# Antibody Fv variants against the flagellar secretion chaperone FliS

Target, FliS from *Paenibacillus*: MAPTPNYQQQYLKAKVETASPGDLTLLLYEELHRKLNMARVLYEKGQFPEMMDRLHGARSILYEFIATLNFEYEISHQLRQLYDYYIRRIGDFAVNKDISILDEVIEFAREYTDTWRQALAQVKSAKGKS

Starting Fv, with the heavy and light chains each numbered sequentially: VH: QVQLVQSGAEVKKPGASVKVSCKASGYTFIRHQINWMRQAPGQGLEWMGWIFPVNGSTTYADKFQGRVTFTLDTSISTAYMELSRLRSDDTAVYYCARLSFFNFISKSYWGQGTLVTVSS VL: DVVMTQSPLSLPVTLGQPASISCRSSQSLVAFFGFTMLHWYLQKPGQSPQLLIYLASNRASGVPDRFSGSGSGTDFTLKISRVEAEDVGVYYCMQTFSSRHTFGQGTKLEIK

In silico complex, binder last:
Amino acid sequence: MAPTPNYQQQYLKAKVETASPGDLTLLLYEELHRKLNMARVLYEKGQFPEMMDRLHGARSILYEFIATLNFEYEISHQLRQLYDYYIRRIGDFAVNKDISILDEVIEFAREYTDTWRQALAQVKSAKGKS
Amino acid sequence: QVQLVQSGAEVKKPGASVKVSCKASGYTFIRHQINWMRQAPGQGLEWMGWIFPVNGSTTYADKFQGRVTFTLDTSISTAYMELSRLRSDDTAVYYCARLSFFNFISKSYWGQGTLVTVSS
Amino acid sequence: DVVMTQSPLSLPVTLGQPASISCRSSQSLVAFFGFTMLHWYLQKPGQSPQLLIYLASNRASGVPDRFSGSGSGTDFTLKISRVEAEDVGVYYCMQTFSSRHTFGQGTKLEIK
Repeated sequence: MAPTPNYQQQYLKAKVETASPGDLTLLLYEELHRKLNMARVLYEKGQFPEMMDRLHGARSILYEFIATLNFEYEISHQLRQLYDYYIRRIGDFAVNKDISILDEVIEFAREYTDTWRQALAQVKSAKGKS
Repeated sequence: QVQLVQSGAEVKKPGASVKVSCKASGYTFIRHQINWMRQAPGQGLEWMGWIFPVNGSTTYADKFQGRVTFTLDTSISTAYMELSRLRSDDTAVYYCARLSFFNFISKSYWGQGTLVTVSS
Repeated sequence: DVVMTQSPLSLPVTLGQPASISCRSSQSLVAFFGFTMLHWYLQKPGQSPQLLIYLASNRASGVPDRFSGSGSGTDFTLKISRVEAEDVGVYYCMQTFSSRHTFGQGTKLEIK
């Protein structure tokens, strides 16, 4: 009748449903970074089918980022070009297993997670001051 | 440490072309646009355009469209600005810059400037 | 193109006194998520421009807290609470809302 409760999934769904658009973007950046780090761990363990699942999930997040861009803004054009590049780099790593490529994508994900978190905090602080 | 180092001063005659180089170091070159600005003596800053090394895309200010070309050599992390059909009012200091305001690490970085003098 | 208009264009200030520079854009600079794509630069004599304020109100690394930026939409202000001798130079506002970036005319700050 009802599926087995998954309180973590239920919590995440509720958080996503109530988050602002900016908060949703940050959650996806955090998930992108997590998936890529897990792929690196799985690479080191030689668990390649599981690694590929994480890489597919990471690319799916990047495609979602592209689908939600509003190209009226200049930053959206820059972001689209970066997302296209890193989608290709994940594909390159999946083929050649050059770990330096995966590490490049991990560093991008970490940096942009931090950048978005900081930027959103400052926008919220500025609104509170006005 | 992020640096942008430009080529040296140039003296040109009207009708000639000039090519200014901008060598970047200390960061992932393909991840950031390179903007080009100029400043005529005693005048304000004027944006000329940008190039994005990730894919080579460009945007040029209308004033320079048709006379300016931005190019790259990504193997040496270098951007180039070429301005053709020079006129005396093209005399200026030309700057390259990384203007990455969205990344809160969170400086813009400017080259030292390249004086281009156009005189008969 | 987005037109950026600064006032005043010349600003003589007594050392230790406050200063205020206005910048107005021909259209709103507010992007998605509420980011305001307006930045302030200082060009000291003989130097390349240096970032002071980004996204309207955030001080760049190493910028003293006597500098503050405010405003939203189309009206922006840079304030210096106490002008020091090292603050002499030309101040520019700049927008990156559009892919075609633009600068204001500049405001020359001098000690009178």

All structures and outcomes reflect a computational model's view of the interface rather than a laboratory measurement.

## 1. Heavy positions 33 and 104

The first variant carried Q to P at heavy position 33 and F to L at heavy position 104, and its predicted binding was stronger than that of the starting sequence. Heavy P33 gave up the glutamine's hydrogen bond to target Q78. Heavy L104 kept target A119 and exchanged T115 for I75, while heavy H32 gained a hydrogen bond to target E111. Neither mutation could be credited alone, and both entered the parent sequence.

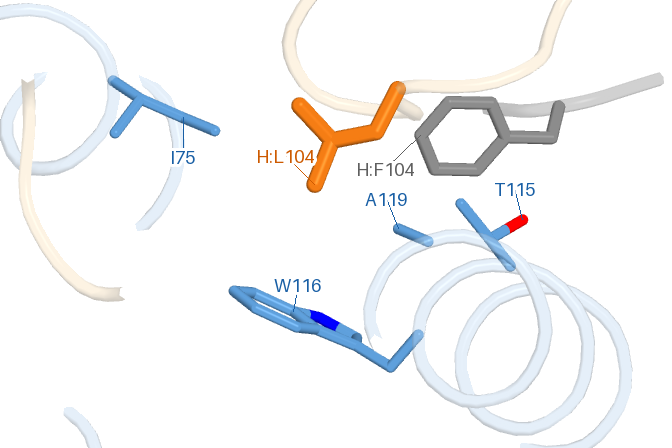
F to L at heavy position 104, with the old binder laid onto the new pose, the old side chain gray, the new one orange, and target I75, T115, W116 and A119 blue. Here and below, any dashes link polar atoms that lie close in one sampled model; the discussion ignores those that don't recur across predictions.

## 2. Heavy position 52

The binder bearing F to T at heavy position 52 was predicted to bind about as well as the parent sequence. The phenylalanine had rested against target Q78, Q81 and L82, whereas threonine only grazed Q81. The ring therefore appeared dispensable in this background, although the mutation was not retained.

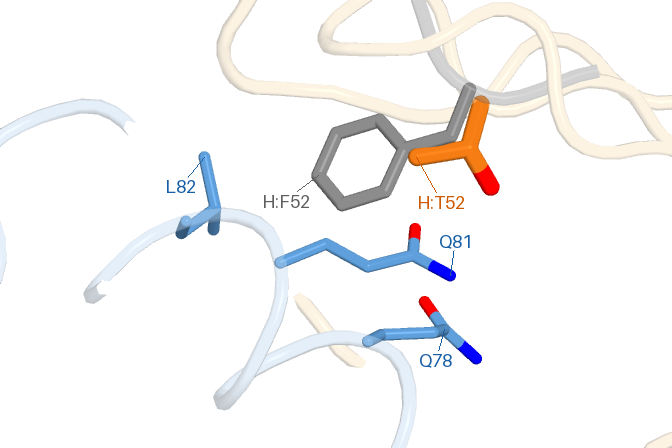
F to T at heavy position 52, with target Q78, Q81 and L82.

## 3. Heavy position 104

The variant with L to H at heavy position 104 was predicted to lose affinity. Leucine had packed against target I75 and A119, but histidine found no stable partner, probably because its polar ring suited these nonpolar residues poorly. Leucine was kept.

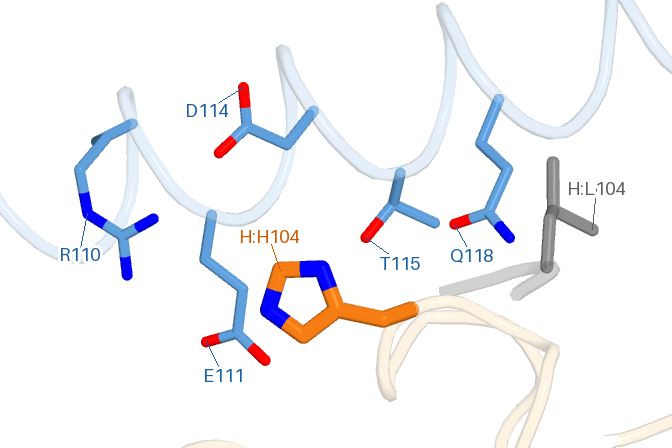
L to H at heavy position 104, with the old binder laid onto the new pose and target R110, E111, D114, T115 and Q118 drawn.

## 4. Heavy positions 31, 33 and 102

This variant combined R to I at heavy position 31, P to V at heavy position 33 and F to R at heavy position 102, and its predicted binding was far weaker than that of the parent sequence. It could not be placed reliably and was discarded. In the parent, heavy R31 formed a salt bridge with target E111 and a hydrogen bond to Y86, and heavy F102 lay against target I75 and Q78. Losing either set of interactions may have contributed.

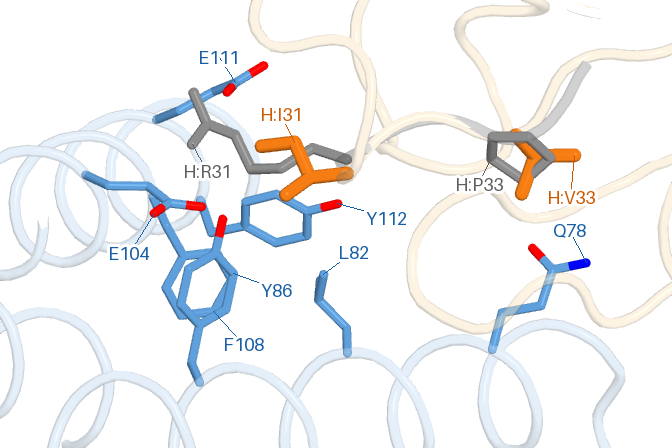
R to I at heavy position 31 and P to V at heavy position 33, with target Q78, Y86, F108 and E111.

## 5. Heavy position 31 and light position 99

The binder bearing R to W at heavy position 31 and S to R at light position 99 was predicted to bind far worse than the parent sequence. Tryptophan could not reproduce the salt bridge to target E111, and light S99 had touched target E74. Without a dependable model of the complex, the cause remained uncertain. Neither mutation was kept.

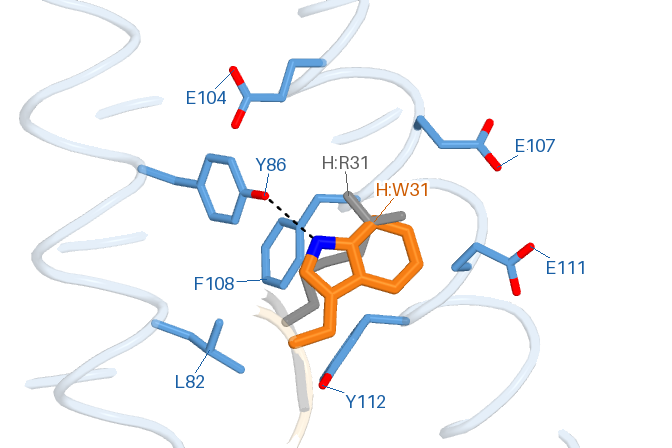
R to W at heavy position 31, with target Y86, E107, F108 and E111.

## 6. Light position 32

The variant with F to R at light position 32 was expected to lose affinity. This CDR-L1 phenylalanine had packed against target Y73, I75 and W116, whereas arginine merely brushed T25, T68 and L69. A charged side chain seemed a poor match for the hydrophobic patch, and phenylalanine was retained.

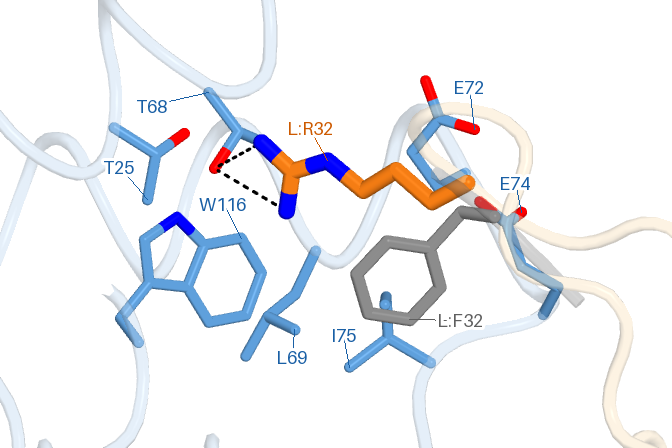
F to R at light position 32, with target T25, T68, L69, I75 and W116.

## 7. Heavy positions 30 and 31

With I to L at heavy position 30 and R to L at heavy position 31, computed binding was far weaker than that of the parent sequence. Heavy I30 had contacted target Y85, but no trustworthy arrangement emerged for the variant, which was dropped. Because the first mutation was conservative, removing the arginine's charge and hydrogen bonding was the likelier cause, though it was not tested alone.

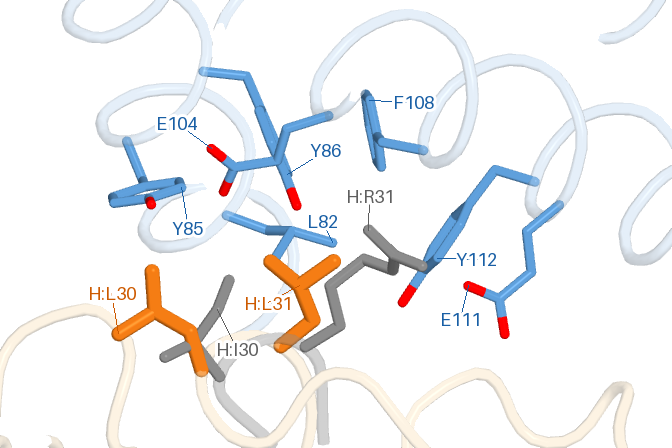
I to L at heavy position 30 and R to L at heavy position 31, laid onto the earlier design's pose, with target Y85, Y86, F108 and E111.

## 8. Light position 31

The binder bearing A to L at light position 31 was predicted to bind far better than the parent sequence. Alanine had reached only target Y73, while leucine also reached I75, presumably burying more of the hydrophobic patch. Elsewhere, light F32 gained contact with target L79, and a hydrogen bond from light S98 replaced the packing of light S99 against target E74. This variant became the parent sequence.

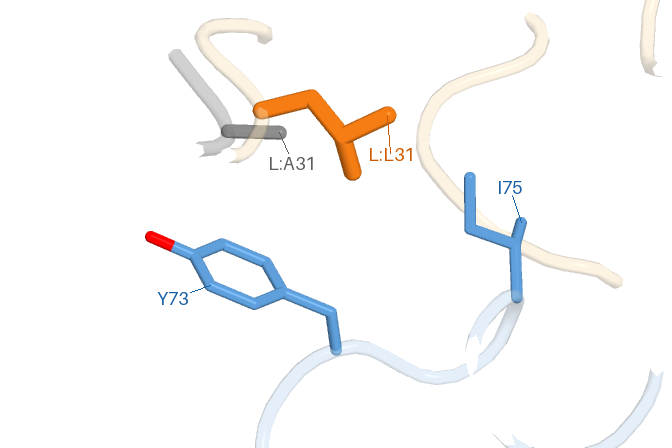
A to L at light position 31, with target Y73 and I75.

## 9. Light positions 31, 36 and 100

The variant with L to I at light position 31, T to I at light position 36 and R to P at light position 100 was predicted to gain affinity. Light I31 kept target Y73 and I75, while light I36 and P100 made no lasting contact. The benefit may have been indirect, through loop shape: light S99 and H101 replaced S98 in hydrogen bonding to target E74, and heavy F101 reached target T115. All three mutations were carried forward, their separate effects unresolved.

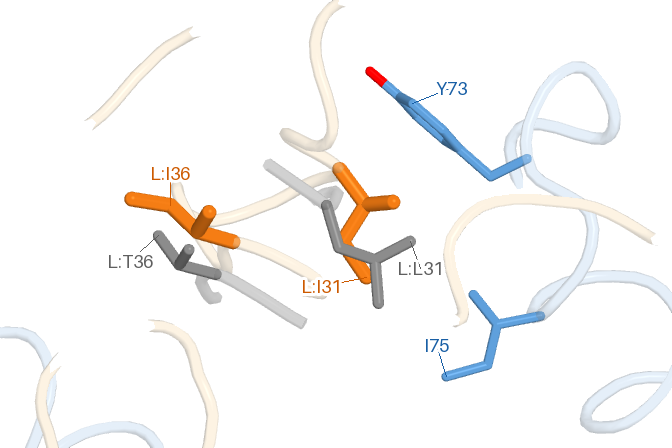
L to I at light position 31 and T to I at light position 36, with target Y73 and I75.

## 10. Heavy positions 54 and 55 and light position 31

This variant combined V to L at heavy position 54, N to D at heavy position 55 and I to E at light position 31, and its modelled binding was far weaker than that of the parent sequence. Heavy L54 preserved the valine's contacts, but heavy D55 scarcely reached target Q81, and light E31 and F32 both lost target I75. A carboxylate beside the hydrophobic patch was a plausible contributor. The parent sequence was unchanged.

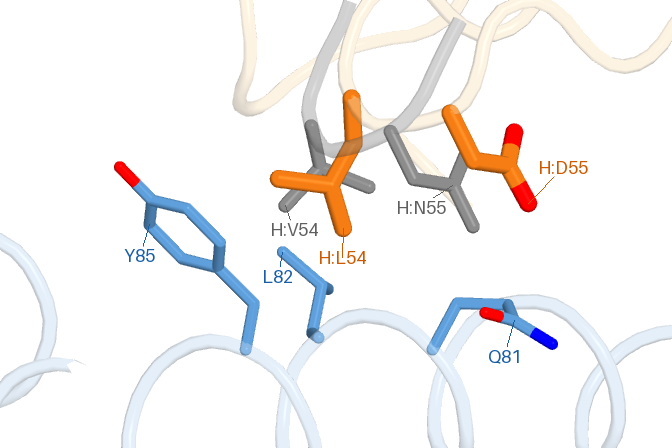
V to L at heavy position 54 and N to D at heavy position 55, with target Q81, L82 and Y85.

## 11. Light positions 57 and 99

The binder bearing S to M at light position 57 and S to Y at light position 99 was predicted to bind worse than the parent sequence. Methionine settled against target A126. Tyrosine hydrogen bonded to target Q78 and still touched E74, but lacked the serine's hydrogen bonds to that glutamate. The new contacts apparently did not offset the losses, and both mutations were set aside.

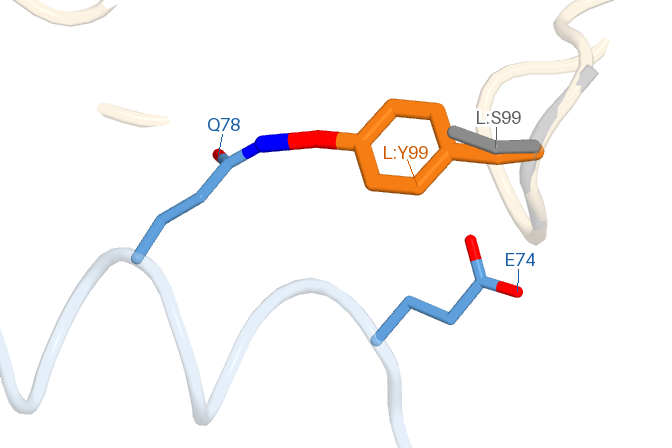
S to Y at light position 99, with target E74 and Q78.

## 12. Heavy positions 57 and 102 and light position 99

The variant with S to T at heavy position 57, F to H at heavy position 102 and S to L at light position 99 was expected to lose affinity. Threonine maintained the hydrogen bond to target Q81, and histidine added hydrogen bonds to target E74 and Q78. However, light positions 99 and 101 no longer hydrogen bonded to E74. That loss, or greater polarity beside target I75, may have outweighed the gains. The variant was not adopted.

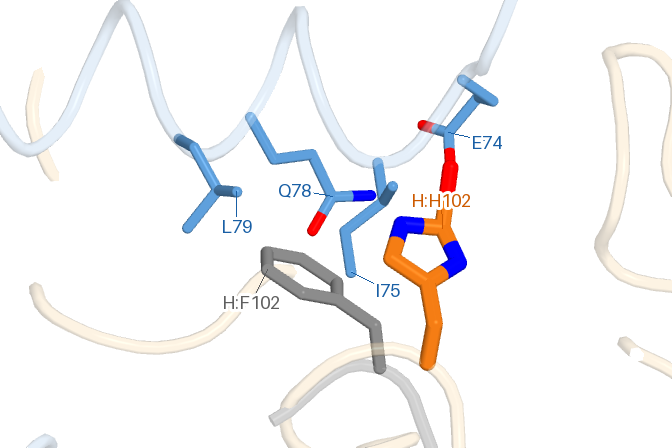
F to H at heavy position 102, with target E74, I75, Q78 and L79.

## 13. Light position 32

With F to V at light position 32, predicted binding was weaker than that of the parent sequence. Valine only skimmed target Y73 and lost I75 and W116. Together with variant 6, this suggested that the site needed a large nonpolar surface, which neither valine nor arginine offered. Phenylalanine remained.

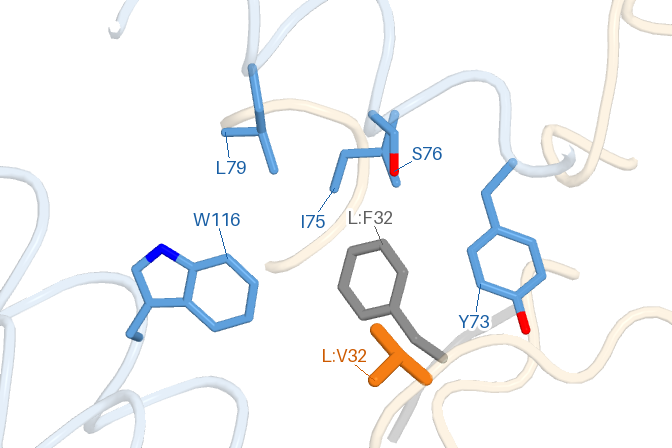
F to V at light position 32, with target Y73, I75 and W116.

## 14. Heavy position 106

The binder bearing S to G at heavy position 106 was predicted to bind about as well as the parent sequence. Neither residue made a persistent target contact from this CDR-H3 position, consistent with the neutral result. Serine was kept.

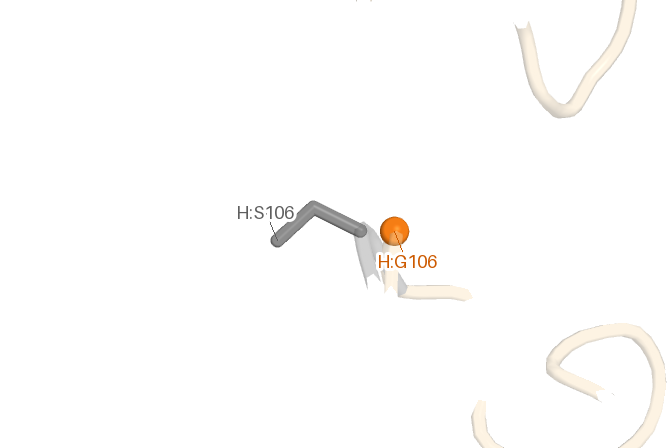
S to G at heavy position 106, with no target residue near enough to be drawn.

## 15. Heavy positions 54 and 102

The variant with V to I at heavy position 54 and F to L at heavy position 102 was expected to keep roughly the affinity of the parent sequence. Isoleucine retained target L82 and Y85 but lost Q81, and leucine retained target I75 while trading Q78 for L79. Both sites seemed to tolerate these nonpolar replacements, although neither was carried forward.

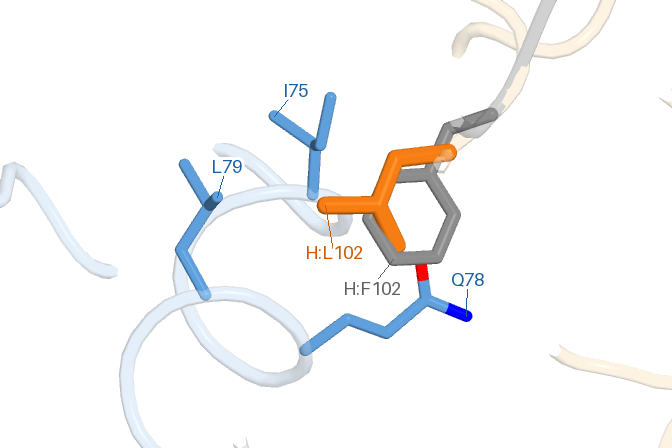
F to L at heavy position 102, with target I75, Q78 and L79.

## 16. Heavy positions 31 and 57 and light position 33

This variant combined R to E at heavy position 31, S to G at heavy position 57 and F to Y at light position 33, and its predicted binding was weaker than that of the parent sequence. Heavy E31 still hydrogen bonded to target Y86, but the salt bridges to E107 and E111 gave way to probable repulsion from E111. Glycine removed a hydrogen bond to target Q81, while tyrosine gained one to target T25 and lost contact with L120. The charge reversal was a likely but unisolated cause, and the variant was rejected.

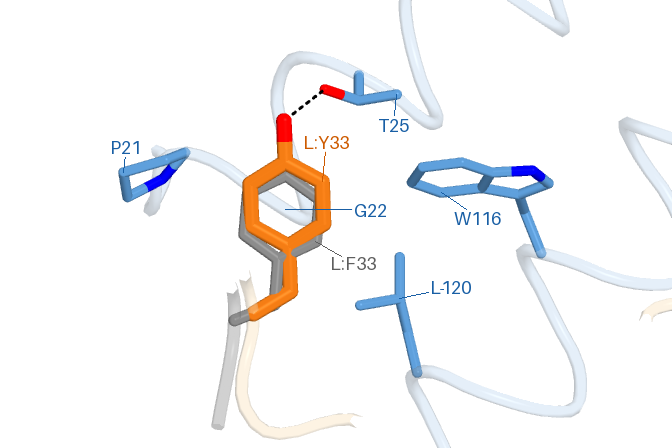
F to Y at light position 33, with target P21, G22, T25, W116 and L120.

## Final design and interface preferences

Variant 9 ranked highest, with predicted binding far stronger than that of the starting sequence. It differed from the start by heavy P33 and L104 and light I31, I36 and P100.

Final sequence: VH: QVQLVQSGAEVKKPGASVKVSCKASGYTFIRHPINWMRQAPGQGLEWMGWIFPVNGSTTYADKFQGRVTFTLDTSISTAYMELSRLRSDDTAVYYCARLSFFNLISKSYWGQGTLVTVSS VL: DVVMTQSPLSLPVTLGQPASISCRSSQSLVIFFGFIMLHWYLQKPGQSPQLLIYLASNRASGVPDRFSGSGSGTDFTLKISRVEAEDVGVYYCMQTFSSPHTFGQGTKLEIK

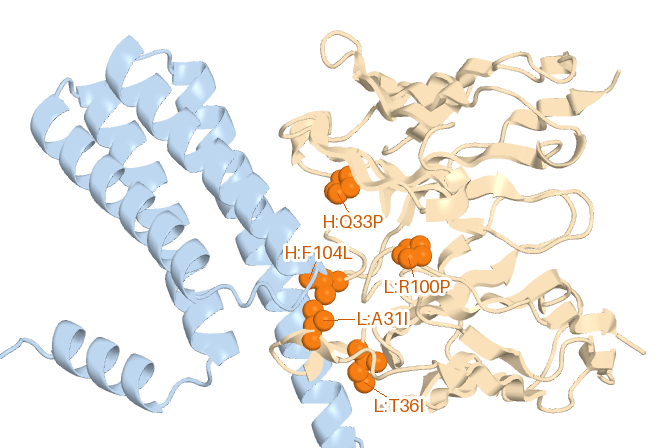
The whole final complex, with the target pale blue, the binder pale orange and the side chains that differ from the start as orange spheres.

The predictions favored nonpolar coverage of target Y73, I75 and W116, with leucine or isoleucine at light position 31 and phenylalanine at light position 32. Leucine at heavy position 104 and phenylalanine or leucine at heavy position 102 also met I75, while light F33 and F35 extended the aromatic packing around target W116 and L120. Among polar residues, they favored arginine at heavy position 31, facing target E107 and E111, and serine at light position 99, hydrogen bonded to target E74, although both were replaced only alongside other mutations.

Heavy positions 52, 54 and 106 appeared more tolerant. The predictions argued against charged or polar side chains at the hydrophobic patch, a small residue at light position 32, bulky replacements at light position 99, and removal of the positive charge at heavy position 31.